# Substitutions in a nanobody designed against a muconolactone isomerase domain protein

Our target was a muconolactone isomerase domain-containing protein from Actinomycetes.

Target sequence: MADFLVTIDTTGVIALPVDTRVDVIDRERAAGLALIEAGTLKRIWRLPGEKGNVGIWSARDADELHDVLQSLPIFPYARFEVRALATHPLISGDYNFARA

Starting nanobody, numbered sequentially rather than by an antibody scheme: QVQLVESGGGLVQTGGSLRLSCAASGRTSSIKVVGWFRQAPGKEREFVSSISTSVNVKFYANSVKGRFTISRDNAKNTVYLQMNSLKAEDTAVYYCAAGRKLKLGGYEPKEYDYWGQGTQVTVSS

Structure prediction before any mutation:
């Protein structure tokens, strides 16, 4: 499993016609809660002053992450930025290369 | 290209349990989601539960939360619905459905590409 930093810009969701927007947001909330329960969405935050969020997502690889993101109700309307995260030596406890 | 066969239905008393199975065959690698729907006489087919094939994302209708559990056996290409604390209002034909596209937060029958023939569940008081 790998972790990814995912930033979502939802300004395009806000621009939807009201009936479509309400449906999309309702389904997205349900999807988000299910992803949290499954452990796929580890943490999520609002970004002060922005329309969107940032979160830590867990997936086997980039292909699995893409499948999950493209399955979200907001995918056709939102913008996604993804940054892969590697394990830091302070967490793994591997300092061997630091002594070279 | 995908066949779905439900089993495990039957007659059970209120408060009882049943486990439904949905065995998938054919091009099962194309399946991204498996869902259960039910239809009581005179009512529309309604969503019960779903599970994704690649991540552990599960959905439940509010009427079944806490009583039903969906699970998956990847080696057998089989999805299970464990139904506990059954009530008379759970009486219906239960259908297994499979989709080629994962659609989180989608509960509509039209979002599924393949359907089983259904298995009857009858809960008597």
């Amino acid at each position: 499993m790998a972790d990814f930093l995912v930033t979502i810009d939802t300004t395009g969701v806000i621009a939807l016609p009201v009936d479509t927007r309400v449906d999309v947001i309702d389904r997205e909330r349900a999807a988000g809660l299910a992803l949290i329960e499954a452990g796929t969405l580890k943490r999520i935050w609002r970004l002060p002053g922005e329309k969107g969020n940032v979160g830590i997502w867990s997936a086997r690889d980039a292909d699995e992450l893409h499948d999950v993101l493209q399955s979200l109700p907001i995918f056709p309307y939102a913008r996604f930025e993804v940054r892969a995260l590697a394990t830091h030596p302070l967490i793994s406890g591997d300092y061997n290369f630091a002594r070279a | 290209q995908v066949q779905l066969v439900e089993s495990g239905g039957g007659l059970v008393q209120t408060g009882g349990s049943l486990r439904l199975s949905c065995a998938a065959s054919g091009r099962t690698s194309s399946i991204k989601v498996v869902g259960w729907f039910r239809q009581a006489p005179g009512k529309e087919r309604e969503f019960v539960s779903s599970i994704s094939t690649s991540v552990n994302v599960k959905f439940y209708a509010n009427s079944v939360k806490g009583r039903f559990t969906i699970s998956r056996d990847n080696a057998k290409n089989t999805v299970y619905l464990q139904m506990n604390s059954l009530k008379a209002e759970d009486t219906a034909v239960y259908y297994c459905a499979a989709g080629r596209k994962l659609k989180l937060g989608g509960y509509e029958p039209k979002e599924y590409d393949y359907w089983g023939q259904g298995t009857q569940v009858t809960v008597s008081s």

Every structure and binding effect I describe was computed, not measured.

## S54R

We assessed S54R, and the binder was predicted to perform like the running best, at this point the starting nanobody. Ser54, in the binder's CDR2, had only grazed the target's Glu64. An arginine might have paired with that acid, but here it settled near the target's Arg60, positive beside positive, and formed no salt bridge. We kept the serine.

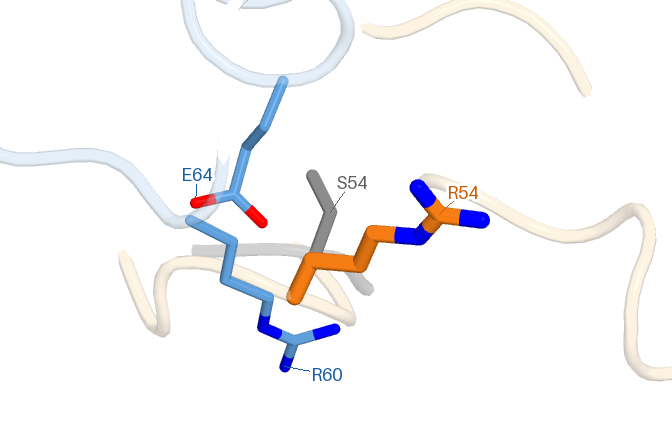
S54R near the target's Arg60 and Glu64, with the old side chain in gray, the new one in orange and target residues in blue. These views use one predicted model apiece and draw its polar contacts as dashes; a bond that most other predictions lack is treated as absent in the text.

## V57I and K58M

The binder with V57I and K58M was expected to bind less avidly than the running best. At CDR2 position 57, isoleucine lay against the target's Ala34 and Leu35, just as valine had. Next door, methionine brushed Ala34 as lightly as lysine had. The contacts didn't explain the decline, and neither substitution was carried forward.

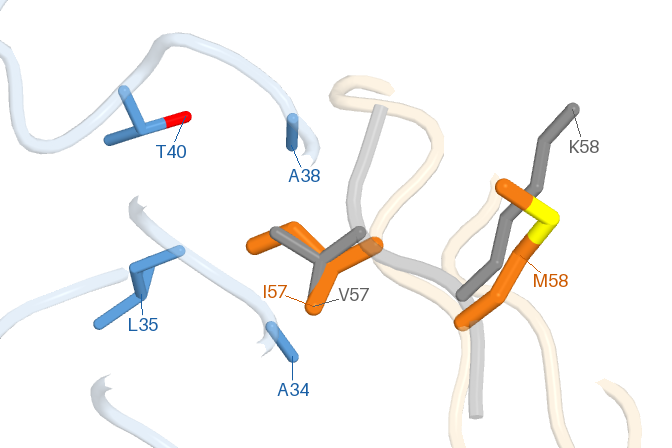
V57I and K58M beside the target's Ala34, Leu35, Ala38 and Thr40.

## S54R and V55I

With S54R and V55I together, the prediction was for more avid binding. The binder's Arg54 was still near the target's Arg60, but now it also formed a salt bridge with Glu64. The binder's Val55 had rested on Glu64 and Val68; isoleucine touched these more lightly while also skimming Leu35, Ala38 and Thr40.

Remember that S54R alone had been neutral. So the isoleucine mattered, perhaps by seating CDR2 where the arginine could reach the acid, although we never saw V55I by itself. This pair became the running best.

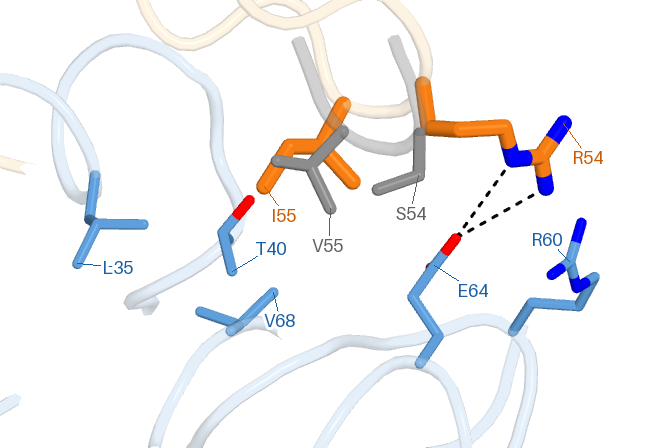
V55I and S54R among the target's Leu35, Thr40, Arg60, Glu64 and Val68.

## K103R

K103R against the running best came out as a tie in predicted binding. Lys103, in the binder's CDR3, had made only glancing contact with the target's Ser71, and arginine found no lasting partner. The swap preserved the charge at a position that seemed to contribute little directly. Lysine stayed.

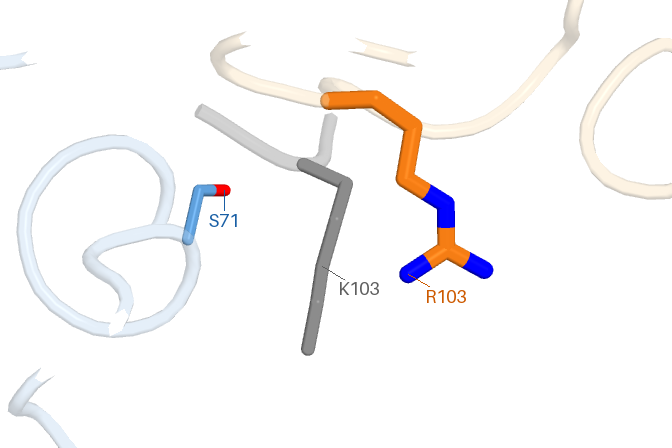
K103R near the target's Ser71.

## F59V and L102F

If I had to sum up the prediction for F59V with L102F, it would be "much worse." The binder's Phe59, in CDR2, had covered Ala30, Ala31 and Ala34 on a target helix. Such small side chains leave a flat, nonpolar patch well suited to a ring, and valine failed to reach it. In CDR3, Phe102 kept leucine's contacts with the target's Val68 and Ser71 and added Asp67.

Elsewhere, the binder's Arg54 gained contact with the target's Arg60, and its Leu104 with Leu72. But two polar links broke: the salt bridge from the binder's Lys32 to the target's Asp67, and the backbone hydrogen bond from the binder's Leu104 to the target's Ser71. Either substitution could have been responsible, and both were dropped.

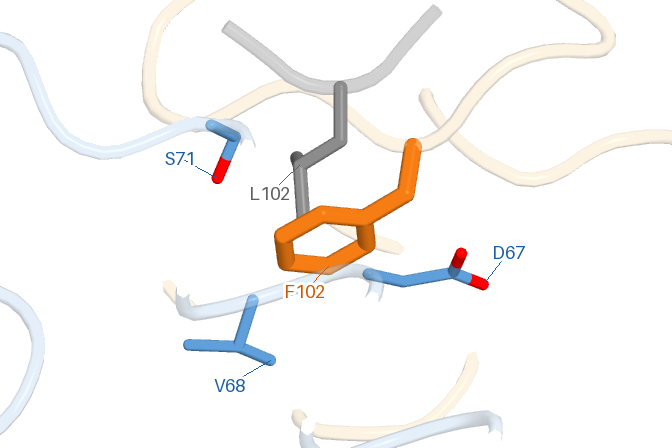
L102F beside the target's Asp67, Val68 and Ser71.

## G105R

When G105R was introduced into the running best, predicted binding weakened. Gly105, in the binder's CDR3, had been just within reach of the target's Arg27. The new arginine pressed against Arg27 and Ala30, bringing like charges together, and the backbone hydrogen bond between the binder's Leu104 and the target's Ser71 disappeared. Repulsion, bulk or both may have displaced the loop. We kept glycine.

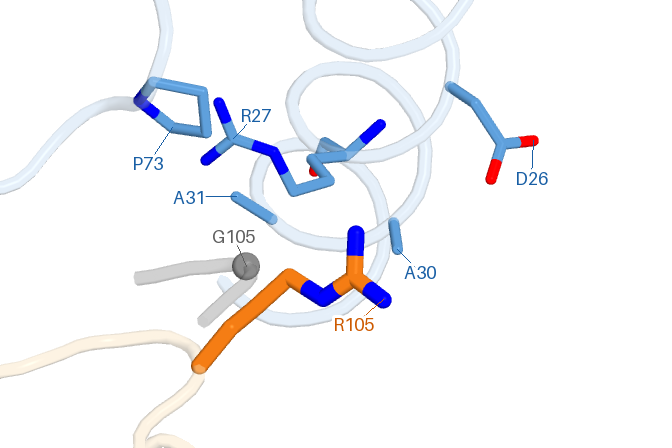
G105R near the target's Asp26, Arg27, Ala30, Ala31 and Pro73.

## L102S

We assessed L102S, and the binder was predicted to fall far short of the running best. Its Leu102 had nestled against the target's Val68 and Ser71, whereas serine managed only a faint touch on Ser71. The binder's Ile55 gained contact with the target's Glu64, but that did not compensate. A short, polar side chain presumably left the greasy surface of Val68 poorly covered. Leucine stayed.

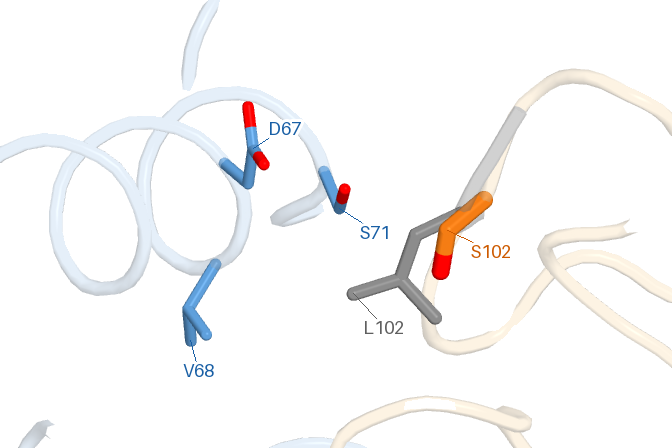
L102S beside the target's Asp67, Val68 and Ser71.

## L104N

The binder with L104N was expected to bind far less avidly than the running best. Its Leu104 had done two jobs in CDR3: the side chain lay against the target's Leu35 and Ser71, and the backbone hydrogen-bonded to that of Ser71. With asparagine, no reliable binding arrangement emerged, so I can't give you new contacts. Asparagine is close to leucine in size but polar, which suggests that this site depended on hydrophobic burial. We kept leucine.

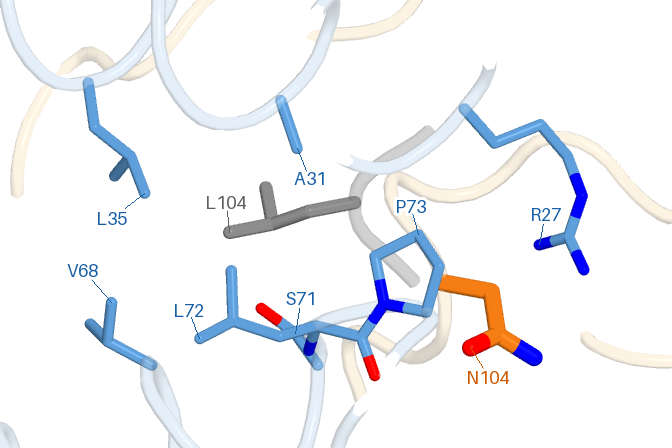
L104N and the target residues around it, including Ala31, Leu35, Val68, Ser71 and Leu72.

## F59R and G105A

With F59R and G105A, the models suggested less avid binding. Arginine at binder position 59 gave up the ring's hold on the target's Ala30, Ala31 and Ala34 and made no stable contact in return. Alanine at 105 met the target's Pro73, where glycine had only skimmed Arg27, and the binder's Leu104 lost its backbone hydrogen bond to Ser71.

Uncovering the alanine patch was a plausible cost, but this design could not separate the two substitutions. The running best was unchanged.

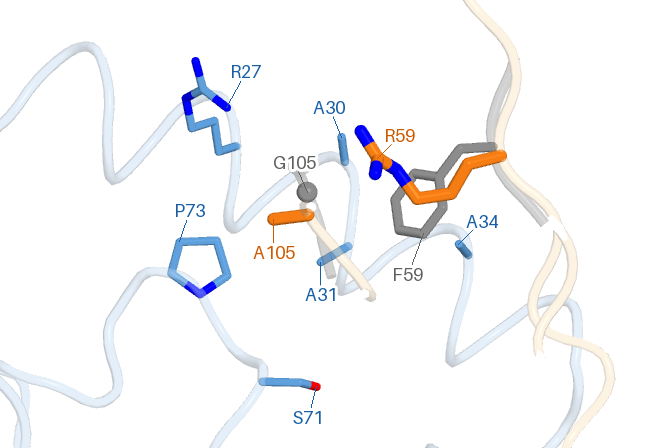
F59R and G105A near the target's Arg27, Ala30, Ala31, Ala34, Ser71 and Pro73.

## S52A

S52A against the running best gave the predicted advantage to the variant. Neither serine nor alanine at this CDR2 position made lasting contact with the target. What changed was that the binder's Arg54 now leaned against the target's Arg60. Removing the hydroxyl may have let CDR2 settle differently, though the contacts alone didn't account for the gain. Ala52 was carried forward with Arg54 and Ile55.

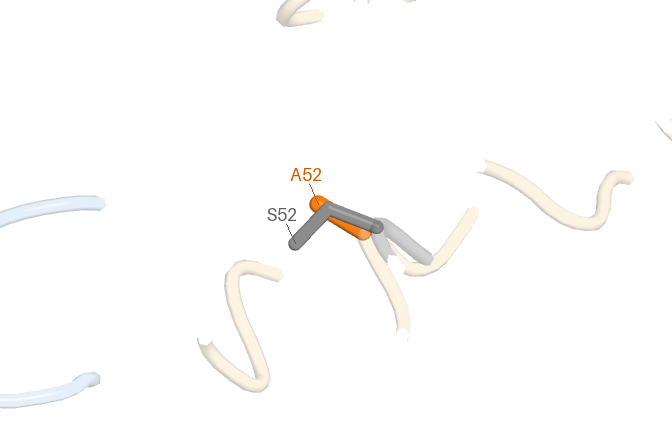
S52A, with no target residue close enough to be drawn.

## Y107F

My one word for the predicted effect of Y107F would be "neutral." Tyr107, in the binder's CDR3, had just grazed the target's Ala30, and phenylalanine made no persistent contact. The tyrosine hydroxyl apparently mattered little in this setting. We stayed with tyrosine.

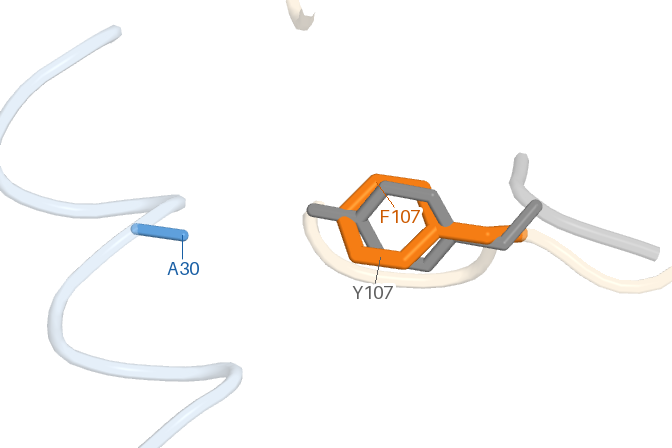
Y107F near the target's Ala30.

## V57A and G105A

When V57A and G105A were introduced into the running best, predicted binding improved. The binder's Val57 had by then been touching the target's Ala34, Leu35 and Ala38, and alanine kept only Ala34. At position 105, glycine had lacked a regular partner, while alanine rested against the target's Arg27. The binder's Leu102 lost a contact with Asp67, but this time the backbone hydrogen bond from Leu104 to the target's Ser71 survived alongside Ala105.

Trimming position 57 may have let the helix sit closer, and alanine at 105 may have stiffened CDR3 while adding a small contact. I can't divide the credit between them. Both entered the running best.

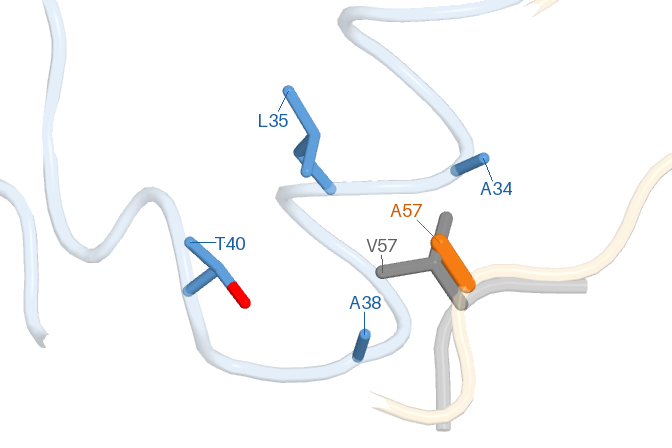
V57A beside the target's Ala34, Leu35, Ala38 and Thr40.

## A105V and Y107W

We assessed A105V with Y107W, and the binder was predicted to perform far below the running best. By now the binder's Ala105 and Tyr107 both lay against the target's Arg27. Their larger replacements kept those contacts, and Val105 added Ala31. The binder's Leu102 also gained the target's Asp67, and its Leu104 gained Ala31.

Yet Leu104 lost its backbone hydrogen bond to Ser71. My reading is that the added bulk, from either position, pushed CDR3 out of register, and broader contact could not make up for it. Both were discarded.

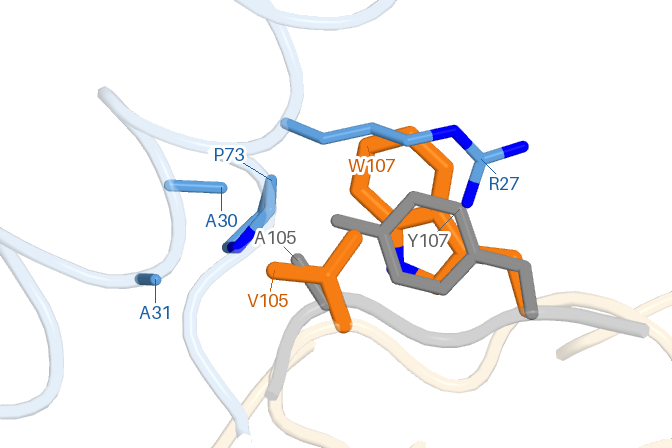
A105V and Y107W near the target's Arg27, Ala30, Ala31 and Pro73.

## A105W

The binder with A105W was expected to bind much less avidly than the running best. Tryptophan kept alanine's contact with the target's Arg27 and added Ala30, while the binder's Leu104 picked up Leu72. But the backbone hydrogen bond to Ser71 broke again, the binder's Phe59 left the target's Ala30, and its Arg54 stopped leaning on Arg60.

Here a single, uncharged substitution had disturbed both CDR2 and CDR3. Taken with the arginine and valine designs, that suggested position 105 had room for only a very small side chain. Alanine stayed.

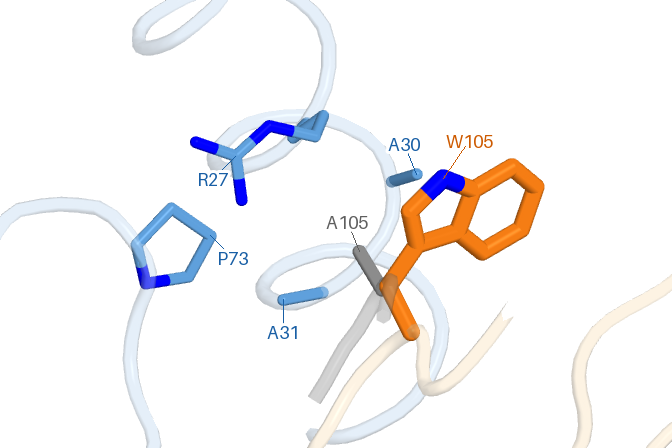
A105W beside the target's Arg27, Ala30, Ala31 and Pro73.

## R54F

With R54F, the prediction pointed to less avid binding. The binder's Arg54 had lain along the target's Arg60 and formed a salt bridge with Glu64. Phenylalanine removed the like-charge pairing but merely brushed Glu64. In this setting, the salt bridge and the arginine's close fit seemed to outweigh any repulsion, and we kept Arg54.

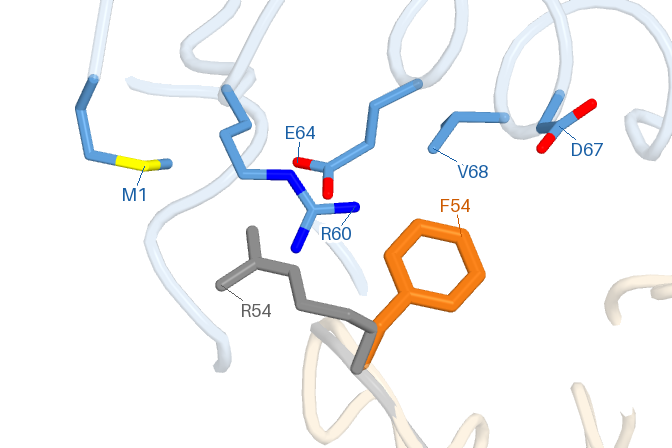
R54F and nearby target residues, including Arg60, Glu64, Asp67 and Val68.

## L102M and Y107F

L102M with Y107F, set against the running best, left the predicted advantage with the running best. The binder's Met102 met the target's Val68 and Ser71, as leucine had. Phe107 held the target's Arg27 more loosely than tyrosine had, and the binder's Phe59 lost contact with Ala30.

You might blame the more flexible methionine, since Y107F had been neutral earlier. But that was before Tyr107 had come to rest on Arg27, so either substitution could have contributed. Neither was kept.

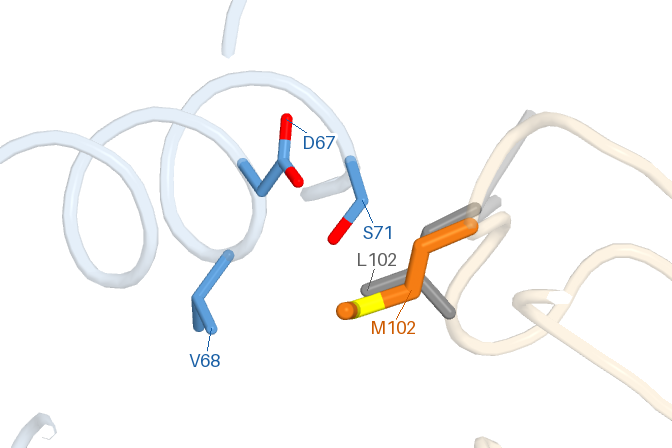
L102M beside the target's Asp67, Val68 and Ser71.

## R54D and I55Y

I would sum up the prediction for R54D with I55Y as "far worse." The binder's Arg54 had paired with the target's Glu64 and lain along Arg60, and its Ile55 had rested on Val68. The variant yielded no trustworthy placement on the target. Aspartate could have repelled Glu64, and tyrosine could have crowded Val68, but both explanations were inferences from the earlier structure. We kept the running best.

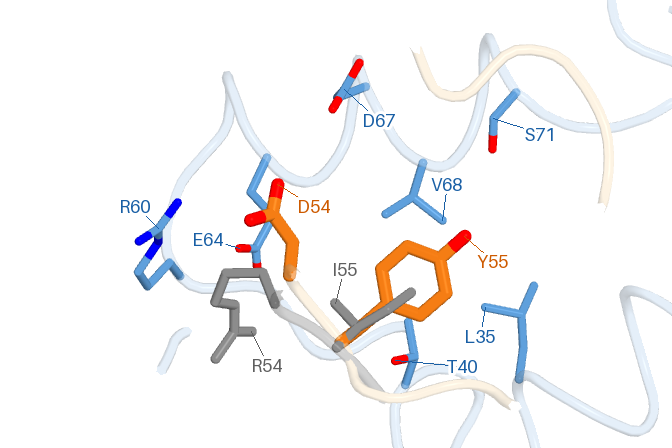
I55Y and R54D laid onto the earlier design's pose, among target residues including Leu35, Arg60, Glu64 and Val68.

## What this target wants from a binder

The best design overall carried S52A, S54R, V55I, V57A and G105A. It was predicted to bind far better than the starting nanobody, with a confidently modelled interface.

Final sequence: QVQLVESGGGLVQTGGSLRLSCAASGRTSSIKVVGWFRQAPGKEREFVSSIATRINAKFYANSVKGRFTISRDNAKNTVYLQMNSLKAEDTAVYYCAAGRKLKLAGYEPKEYDYWGQGTQVTVSS

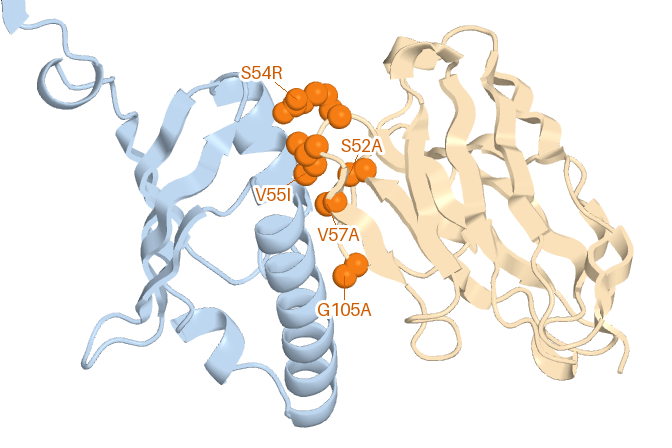
The whole final complex, with the target in pale blue, the binder in pale orange and side chains that differ from the start as orange spheres.

So what did the predictions favor? First, hydrophobic cover for the target's helices. The binder's Leu102 lay on Val68 and Ser71, and its Leu104 on Leu35 and Ser71; a polar replacement at either position was very costly. Its Ile55 also met Val68, and its Phe59 spanned Ala30, Ala31 and Ala34. Both designs lacking that ring fared worse, though each carried a second substitution.

Second, they favored positive side chains facing the target's acids, with the binder's Lys32 in CDR1 paired to Asp67 and its Arg54 to Glu64. Arg54 paid off only once Ile55 was beside it.

Third, they favored small residues around these anchors: alanine at binder position 52, and alanines at 57 and 105, which helped as a pair. Ala105 and Tyr107 together rested on the target's Arg27.

What they disfavored was bulk at binder position 105, polar side chains in place of the CDR3 leucines, and changes that disturbed the backbone hydrogen bond from the binder's Leu104 to the target's Ser71. Every design that lost that bond was predicted to bind worse, even when it gained contacts elsewhere.